The target was the bifunctional transcriptional activator/DNA repair enzyme AdaA from Clostridium puniceum.

Target sequence: MLNDFCIKKNTTTELKNERNLERLKIITDYIDENYKDNISLDEIATNYQFSKEYLATIFKKYMGITVGTYLKNIRLTSAYRDLMNSNYSINQLAFDNGFPNIKSFINSFKEHYGETPYKYKKNFENNLY

Starting nanobody, numbered sequentially along the chain: QVKLEESGGGLVQAGRSLRLSCAASEHLDSLNVMGWFRQAPGKERESVAVIWLRDGSTSYADSVKGRFTISRDNAKKTLYLQMNSLKPEDTAVYYCAARRSGPRSRVSWGQGTQVTVSS

Predicted structure:
Amino acid sequence: MLNDFCIKKNTTTELKNERNLERLKIITDYIDENYKDNISLDEIATNYQFSKEYLATIFKKYMGITVGTYLKNIRLTSAYRDLMNSNYSINQLAFDNGFPNIKSFINSFKEHYGETPYKYKKNFENNLY
Amino acid sequence: QVKLEESGGGLVQAGRSLRLSCAASEHLDSLNVMGWFRQAPGKERESVAVIWLRDGSTSYADSVKGRFTISRDNAKKTLYLQMNSLKPEDTAVYYCAARRSGPRSRVSWGQGTQVTVSS
């Protein structure tokens, strides 16, 4: 005769965590689908009936970084991928990945990867042999 | 792929004004971001002005702030660049650029229009 497993009942803390993780997924899914665009936390808050302050708070709590830093990191990762897989100019990389100007892109890229995108592109081209 | 066609370039004296136009093949509301870029001989193409079409926010290169204005006319499917107080350093081919929403979208470029500023 097979024994049944009892499902552990949810606590109030477990239910709150589940709701917060669902809300976090909404934010990260929105960013993942729209990172090339000018993202507005106000728009997310309005569309999903959350306060902007609440979204910022749960995001920082569970991700350990701000929404703005997460967005920048996604844009930089996408720009790095494009650099490795295309002949795009540095200006095209910045614009195609949601950076409105090249200075901001260069500074953010260097901060994140340790070198300018120009130096990375030069090194990548030299290593194609 | 959206098609873009620039016009309004030409030869102009320093201190004068020009307005560039960029006609799009579709309504601007189907696009997410548009901009003007320029490329001088022997230099890389640089961003001049960008407009985010959903909220109307703009960004300008430092070299053109206060002199250039990006704008649009949705009824005419046209993006504009008003260039005032032109300088010889503004001499370049000017390109219109547009991108749709989404992570798979890519920038579409126009063919460019020459602007030459004589001293």

All structures and binding effects described here were predicted by computation, not measured in the laboratory.

## Round 1: P103→A

With P103→A in the binder's CDR3, the modelled interface improved, and this became the reference. Alanine still rested against target E33 and Y35, but its backbone hydrogen-bonded to the E33 backbone instead of to K36. Unlike proline, alanine has a backbone NH to donate, which may explain the gain. Binder G102 also gained a backbone hydrogen bond to target D37, while binder R99 lost its salt bridge there.

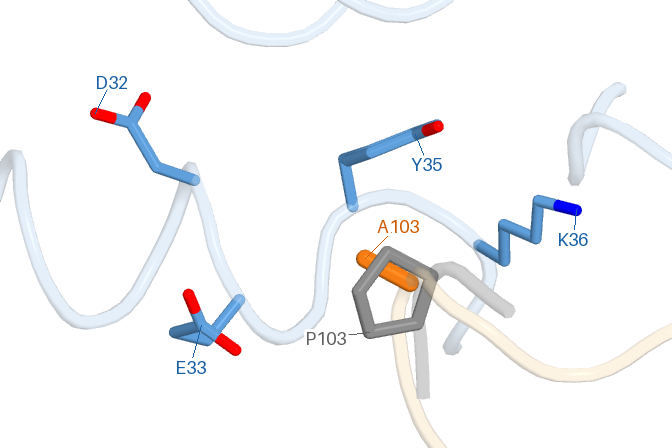
P103→A beside target E33, Y35 and K36, with the old side chain gray, the new one orange and target residues blue. Dashes in these pictures mark polar contacts in a single prediction; some don't hold up in repeat predictions, and the text doesn't count them.

## Round 2: D55→T and S105→R

Pairing D55→T in CDR2 with S105→R in CDR3 made predicted binding much weaker. Binder D55 had hydrogen-bonded to target N38, and the S105 backbone to target K36. The variant could not be placed reliably, so losing the aspartate and putting a positive charge near K36 were both only possible causes.

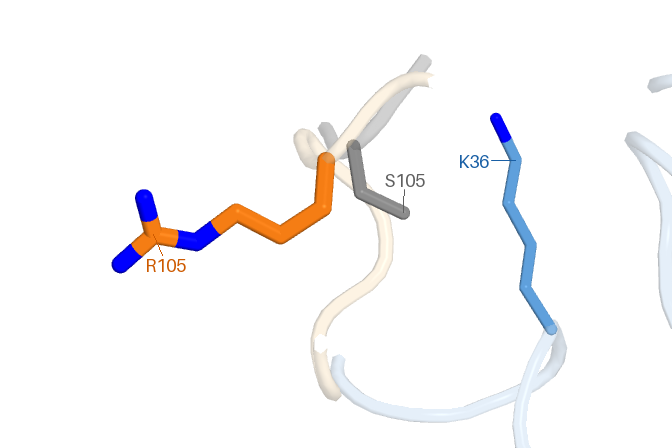
S105→R with target K36.

## Round 3: V50→Y and R106→K

Computed binding went up with V50→Y in CDR2 and R106→K in CDR3, and both were carried forward. Tyrosine kept valine's contact with target F95 and reached P100, a nonpolar surface suited to a ring. Lysine made no lasting contact, giving up arginine's salt bridges to target D82 and D96 but also its likely repulsion with K36. Either mutation could have been responsible.

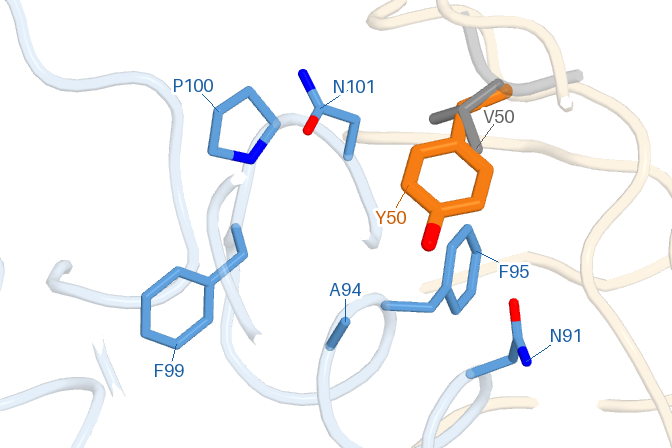
V50→Y among target N91, F95 and P100.

## Round 4: S105→A

S105→A in CDR3 scored level with the reference and was not kept. The hydrogen bond to target K36 came from the binder's backbone and survived, suggesting that the serine hydroxyl contributed little.

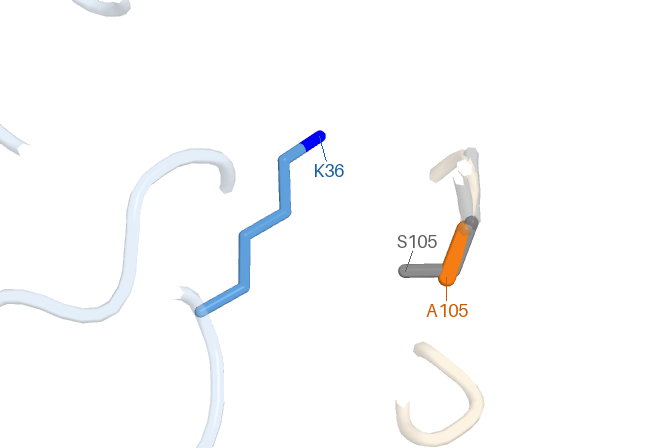
S105→A next to target K36.

## Round 5: R54→Y and S101→L

The modelled interface deteriorated sharply under R54→Y in CDR2 and S101→L in CDR3. Binder R54 had formed a salt bridge with target E43 and a hydrogen bond to the N38 backbone, whereas binder S101 only grazed target D37. Tyrosine cannot replace that charge, but with no dependable model of the complex, the cause stayed open.

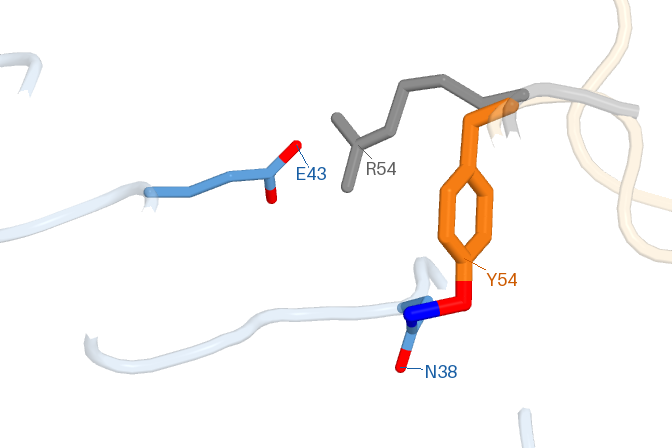
R54→Y with target N38 and E43.

## Round 6: R99→W

R99→W in CDR3 scored far below the reference. The arginine had hydrogen-bonded to the backbone of target K36 and F95 while lying against K36 and D96. The variant's placement was uncertain, but a rigid indole probably could not copy the reach and hydrogen bonding of arginine.

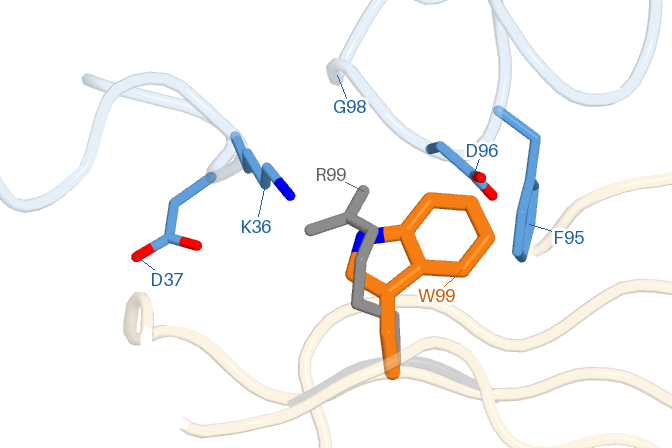
R99→W laid onto the earlier design's pose, with target K36, D37, F95 and D96.

## Round 7: S59→R

Predicted binding was much weaker with S59→R in CDR2. Serine's hydrogen bond to the backbone of target P100 gave way to simple contact with that proline. Binder R54 also lost its bond to target N38, and binder K106 came near the like-charged target K36. A long cationic side chain may have fitted poorly, though these shifts hardly explained so large a drop.

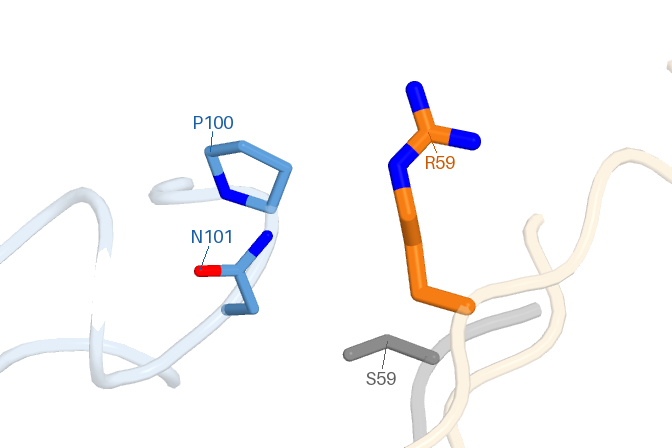
S59→R beside target P100 and N101.

## Round 8: A103→P

Restoring proline in CDR3 with A103→P was inferior by the score. Contact with target E33 and Y35 remained, but the backbone hydrogen bond switched from E33 back to K36. This mirrored round 1 and supported the value of a free NH here.

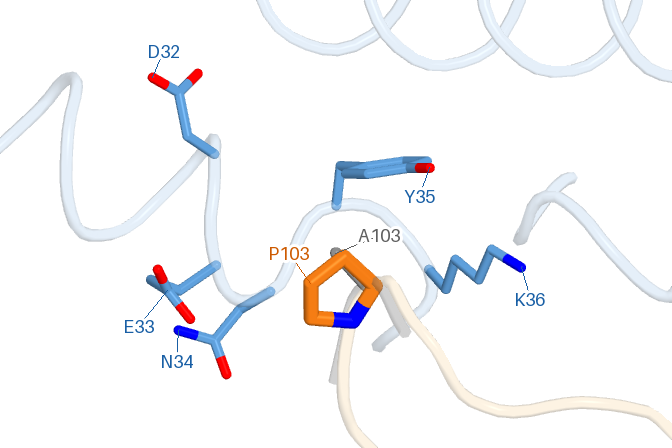
A103→P with target E33, Y35 and K36.

## Round 9: V107→T

V107→T in CDR3 was superior by the score and joined the reference. Valine had leaned on target F95 and D96. Threonine, similar in shape, kept the F95 contact and hydrogen-bonded to D96. Its methyl and hydroxyl seemed well matched to a spot where an aromatic ring adjoins a carboxylate.

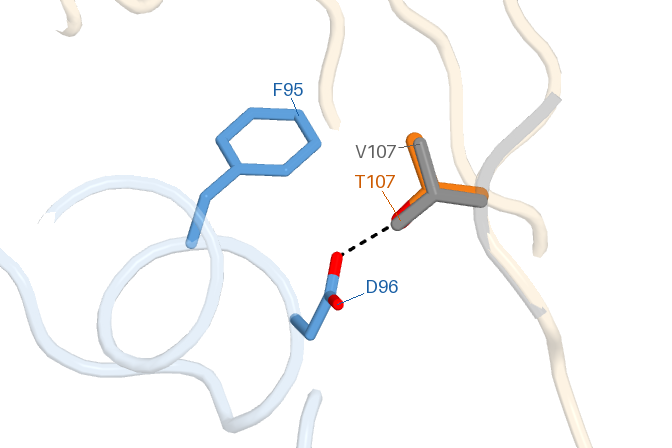
V107→T against target F95 and D96.

## Round 10: G102→D

Computed binding went down with G102→D in CDR3. Glycine's backbone hydrogen bond to target D37 disappeared, and the aspartate only brushed target E33, N34 and K36. New contacts from binder S59, R99 and S101 did not compensate. The loop may have needed glycine's flexibility, or the acid may have been repelled by target E33 and D37.

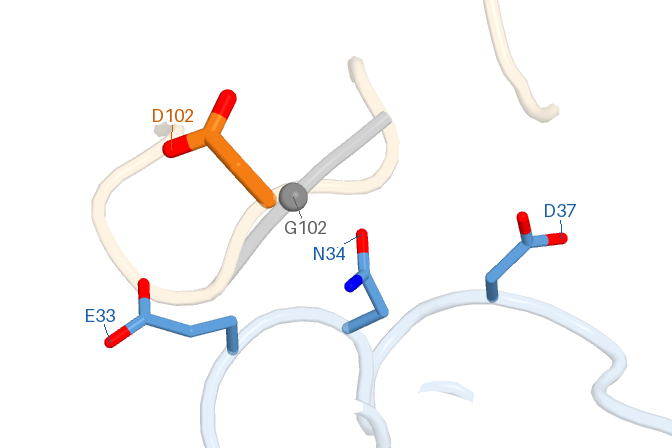
G102→D near target E33, N34 and D37.

## Round 11: W52→D and S59→T

The CDR2 pair W52→D and S59→T scored below the reference. Tryptophan had lain against target N38, which aspartate scarcely reached. Threonine did more than the serine, bonding to the backbone of target P100 and touching N101, while binder A103 lost a backbone bond to target K36 that it had regained. Losing the broad ring was a plausible cause, but was not tested alone.

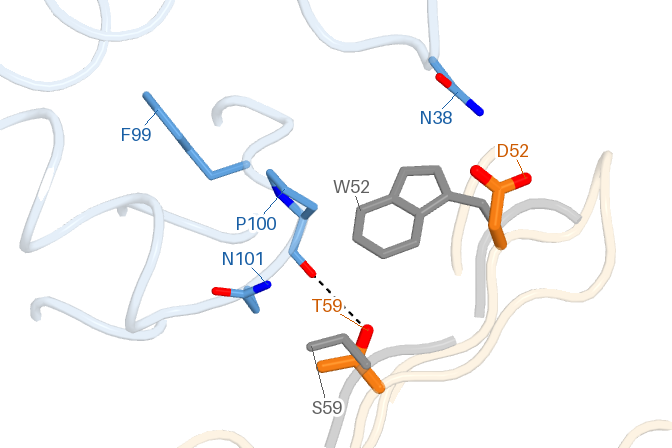
W52→D and S59→T with target N38, P100 and N101.

## Round 12: Y50→V and A103→P

Two reversions, Y50→V in CDR2 and A103→P in CDR3, gave weaker predicted binding. Valine touched target F95 as tyrosine had. Proline again removed the backbone bond to target E33, and binder G102 lost its bond to target D37. Since proline alone had been unfavorable in round 8, the result did not establish the tyrosine's worth.

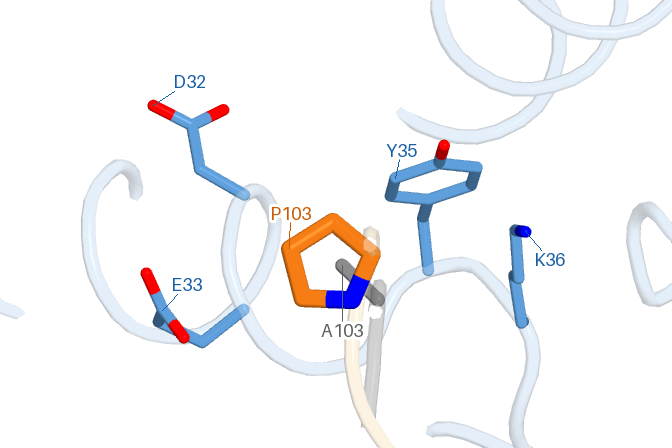
A103→P alongside target E33, Y35 and K36.

## Round 13: G35→I and S57→F

With G35→I in CDR1 and S57→F in CDR2, computed binding fell steeply. Isoleucine pressed on target F95, which glycine had hardly reached, but binder A97 lost its own contact with that ring. Phenylalanine gave up serine's hydrogen bond to target N38 and found no stable partner. Crowding at F95, the missing bond, or both may have been to blame.

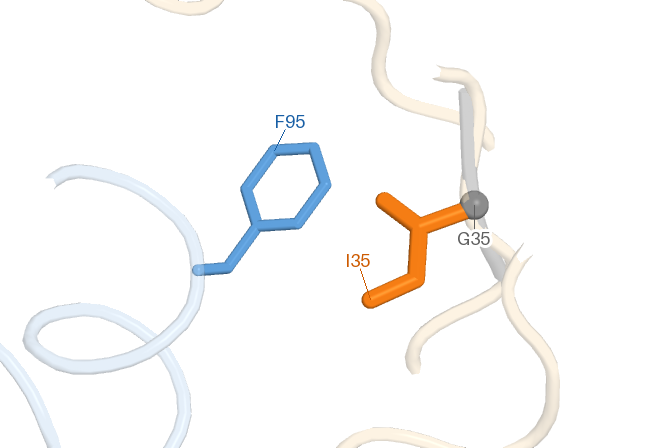
G35→I next to target F95.

## Round 14: R99→V and G102→D

The CDR3 combination of R99→V and G102→D was far inferior by the score, and no trustworthy binding position emerged. Valine lacks the means to replace arginine's hydrogen bonds to the backbone of target K36 and F95, and binder G102 had bonded to target D37. G102→D alone had cost less, suggesting that removing the arginine added to the damage.

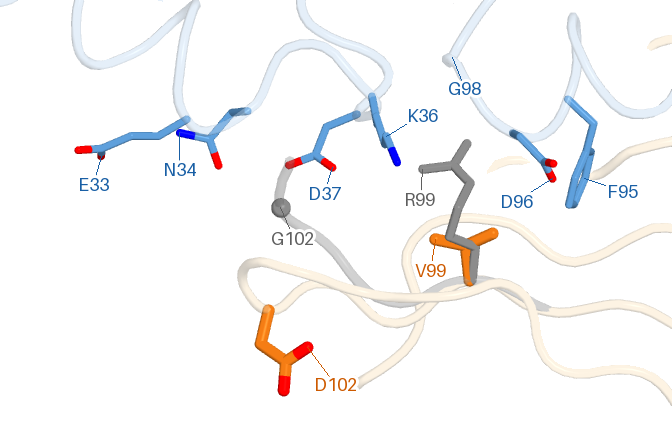
R99→V and G102→D laid onto the earlier design's pose, with target K36, D37, F95 and D96.

## Round 15: T107→I

The modelled interface deteriorated with T107→I in CDR3. Isoleucine touched more of the target, covering Q92, F95 and D96, but could hydrogen-bond to D96 only through its backbone. Threonine had now outscored both valine and isoleucine, so its hydroxyl appeared to matter more than nonpolar bulk.

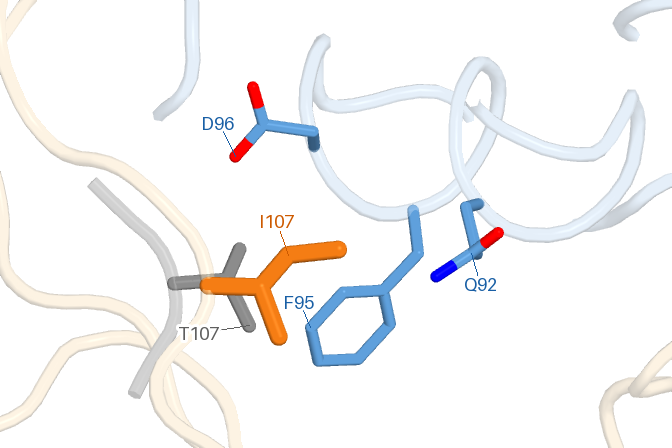
T107→I among target Q92, F95 and D96.

## Round 16: W52→F and R104→H

W52→F in CDR2 together with R104→H in CDR3 scored far below the reference. Phenylalanine still lay against target N38, and neither residue at binder position 104 held a persistent target contact. The contacts did not account for the loss.

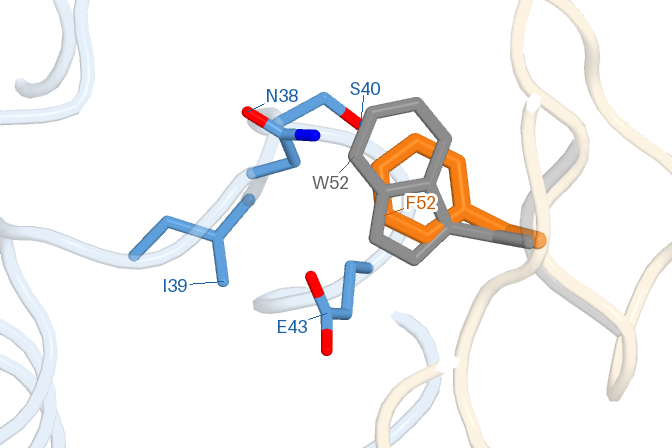
W52→F with target N38, S40 and E43, the old binder laid onto the new pose.

## The resulting design

The best design came from round 9 and carried V50→Y, P103→A, R106→K and V107→T. It scored far above the starting nanobody, and its interface was modelled with confidence.

Final sequence: QVKLEESGGGLVQAGRSLRLSCAASEHLDSLNVMGWFRQAPGKERESVAYIWLRDGSTSYADSVKGRFTISRDNAKKTLYLQMNSLKPEDTAVYYCAARRSGARSKTSWGQGTQVTVSS

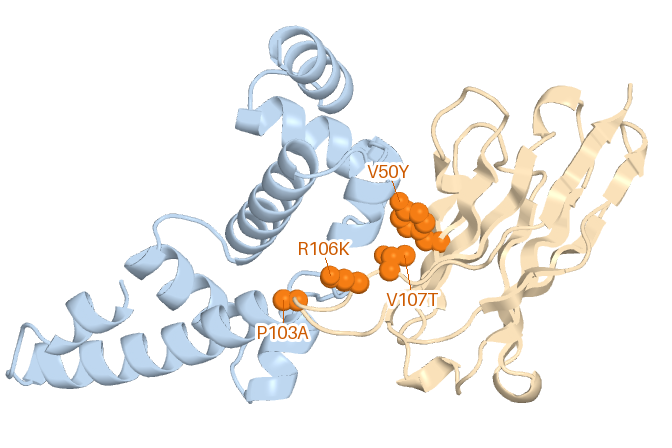
The whole final complex, with the target pale blue, the binder pale orange and side chains that differ from the start as orange spheres.

## What the predictions favor

The predictions favored a nonpolar surround for target F95, supplied by binder V33, F37, Y50, A97 and T107. At binder position 107, a small side chain with a hydroxyl for target D96 did best. The binder's framework added backbone hydrogen bonds from R45 and S47 to target S89 and N91, and salt bridges from E44 and D62 to target K121 and K103, though none of these was mutated.

Along target E33 to D37, CDR3 worked largely through its backbone. The preferred binder residues were glycine at 102, alanine rather than proline at 103, and serine or alanine at 105, with arginine at 99 reaching the target backbone. Target N38 was met by the ring of binder W52 and the small polar D55 and S57, whose importance was tested only in paired mutations.

In the binder, the predictions argued against replacing R99, or placing arginine at 59, aspartate at 102 or a purely nonpolar side chain at 107. More tentatively, they disfavored added bulk at 35 and 57 and positive charge near target K36.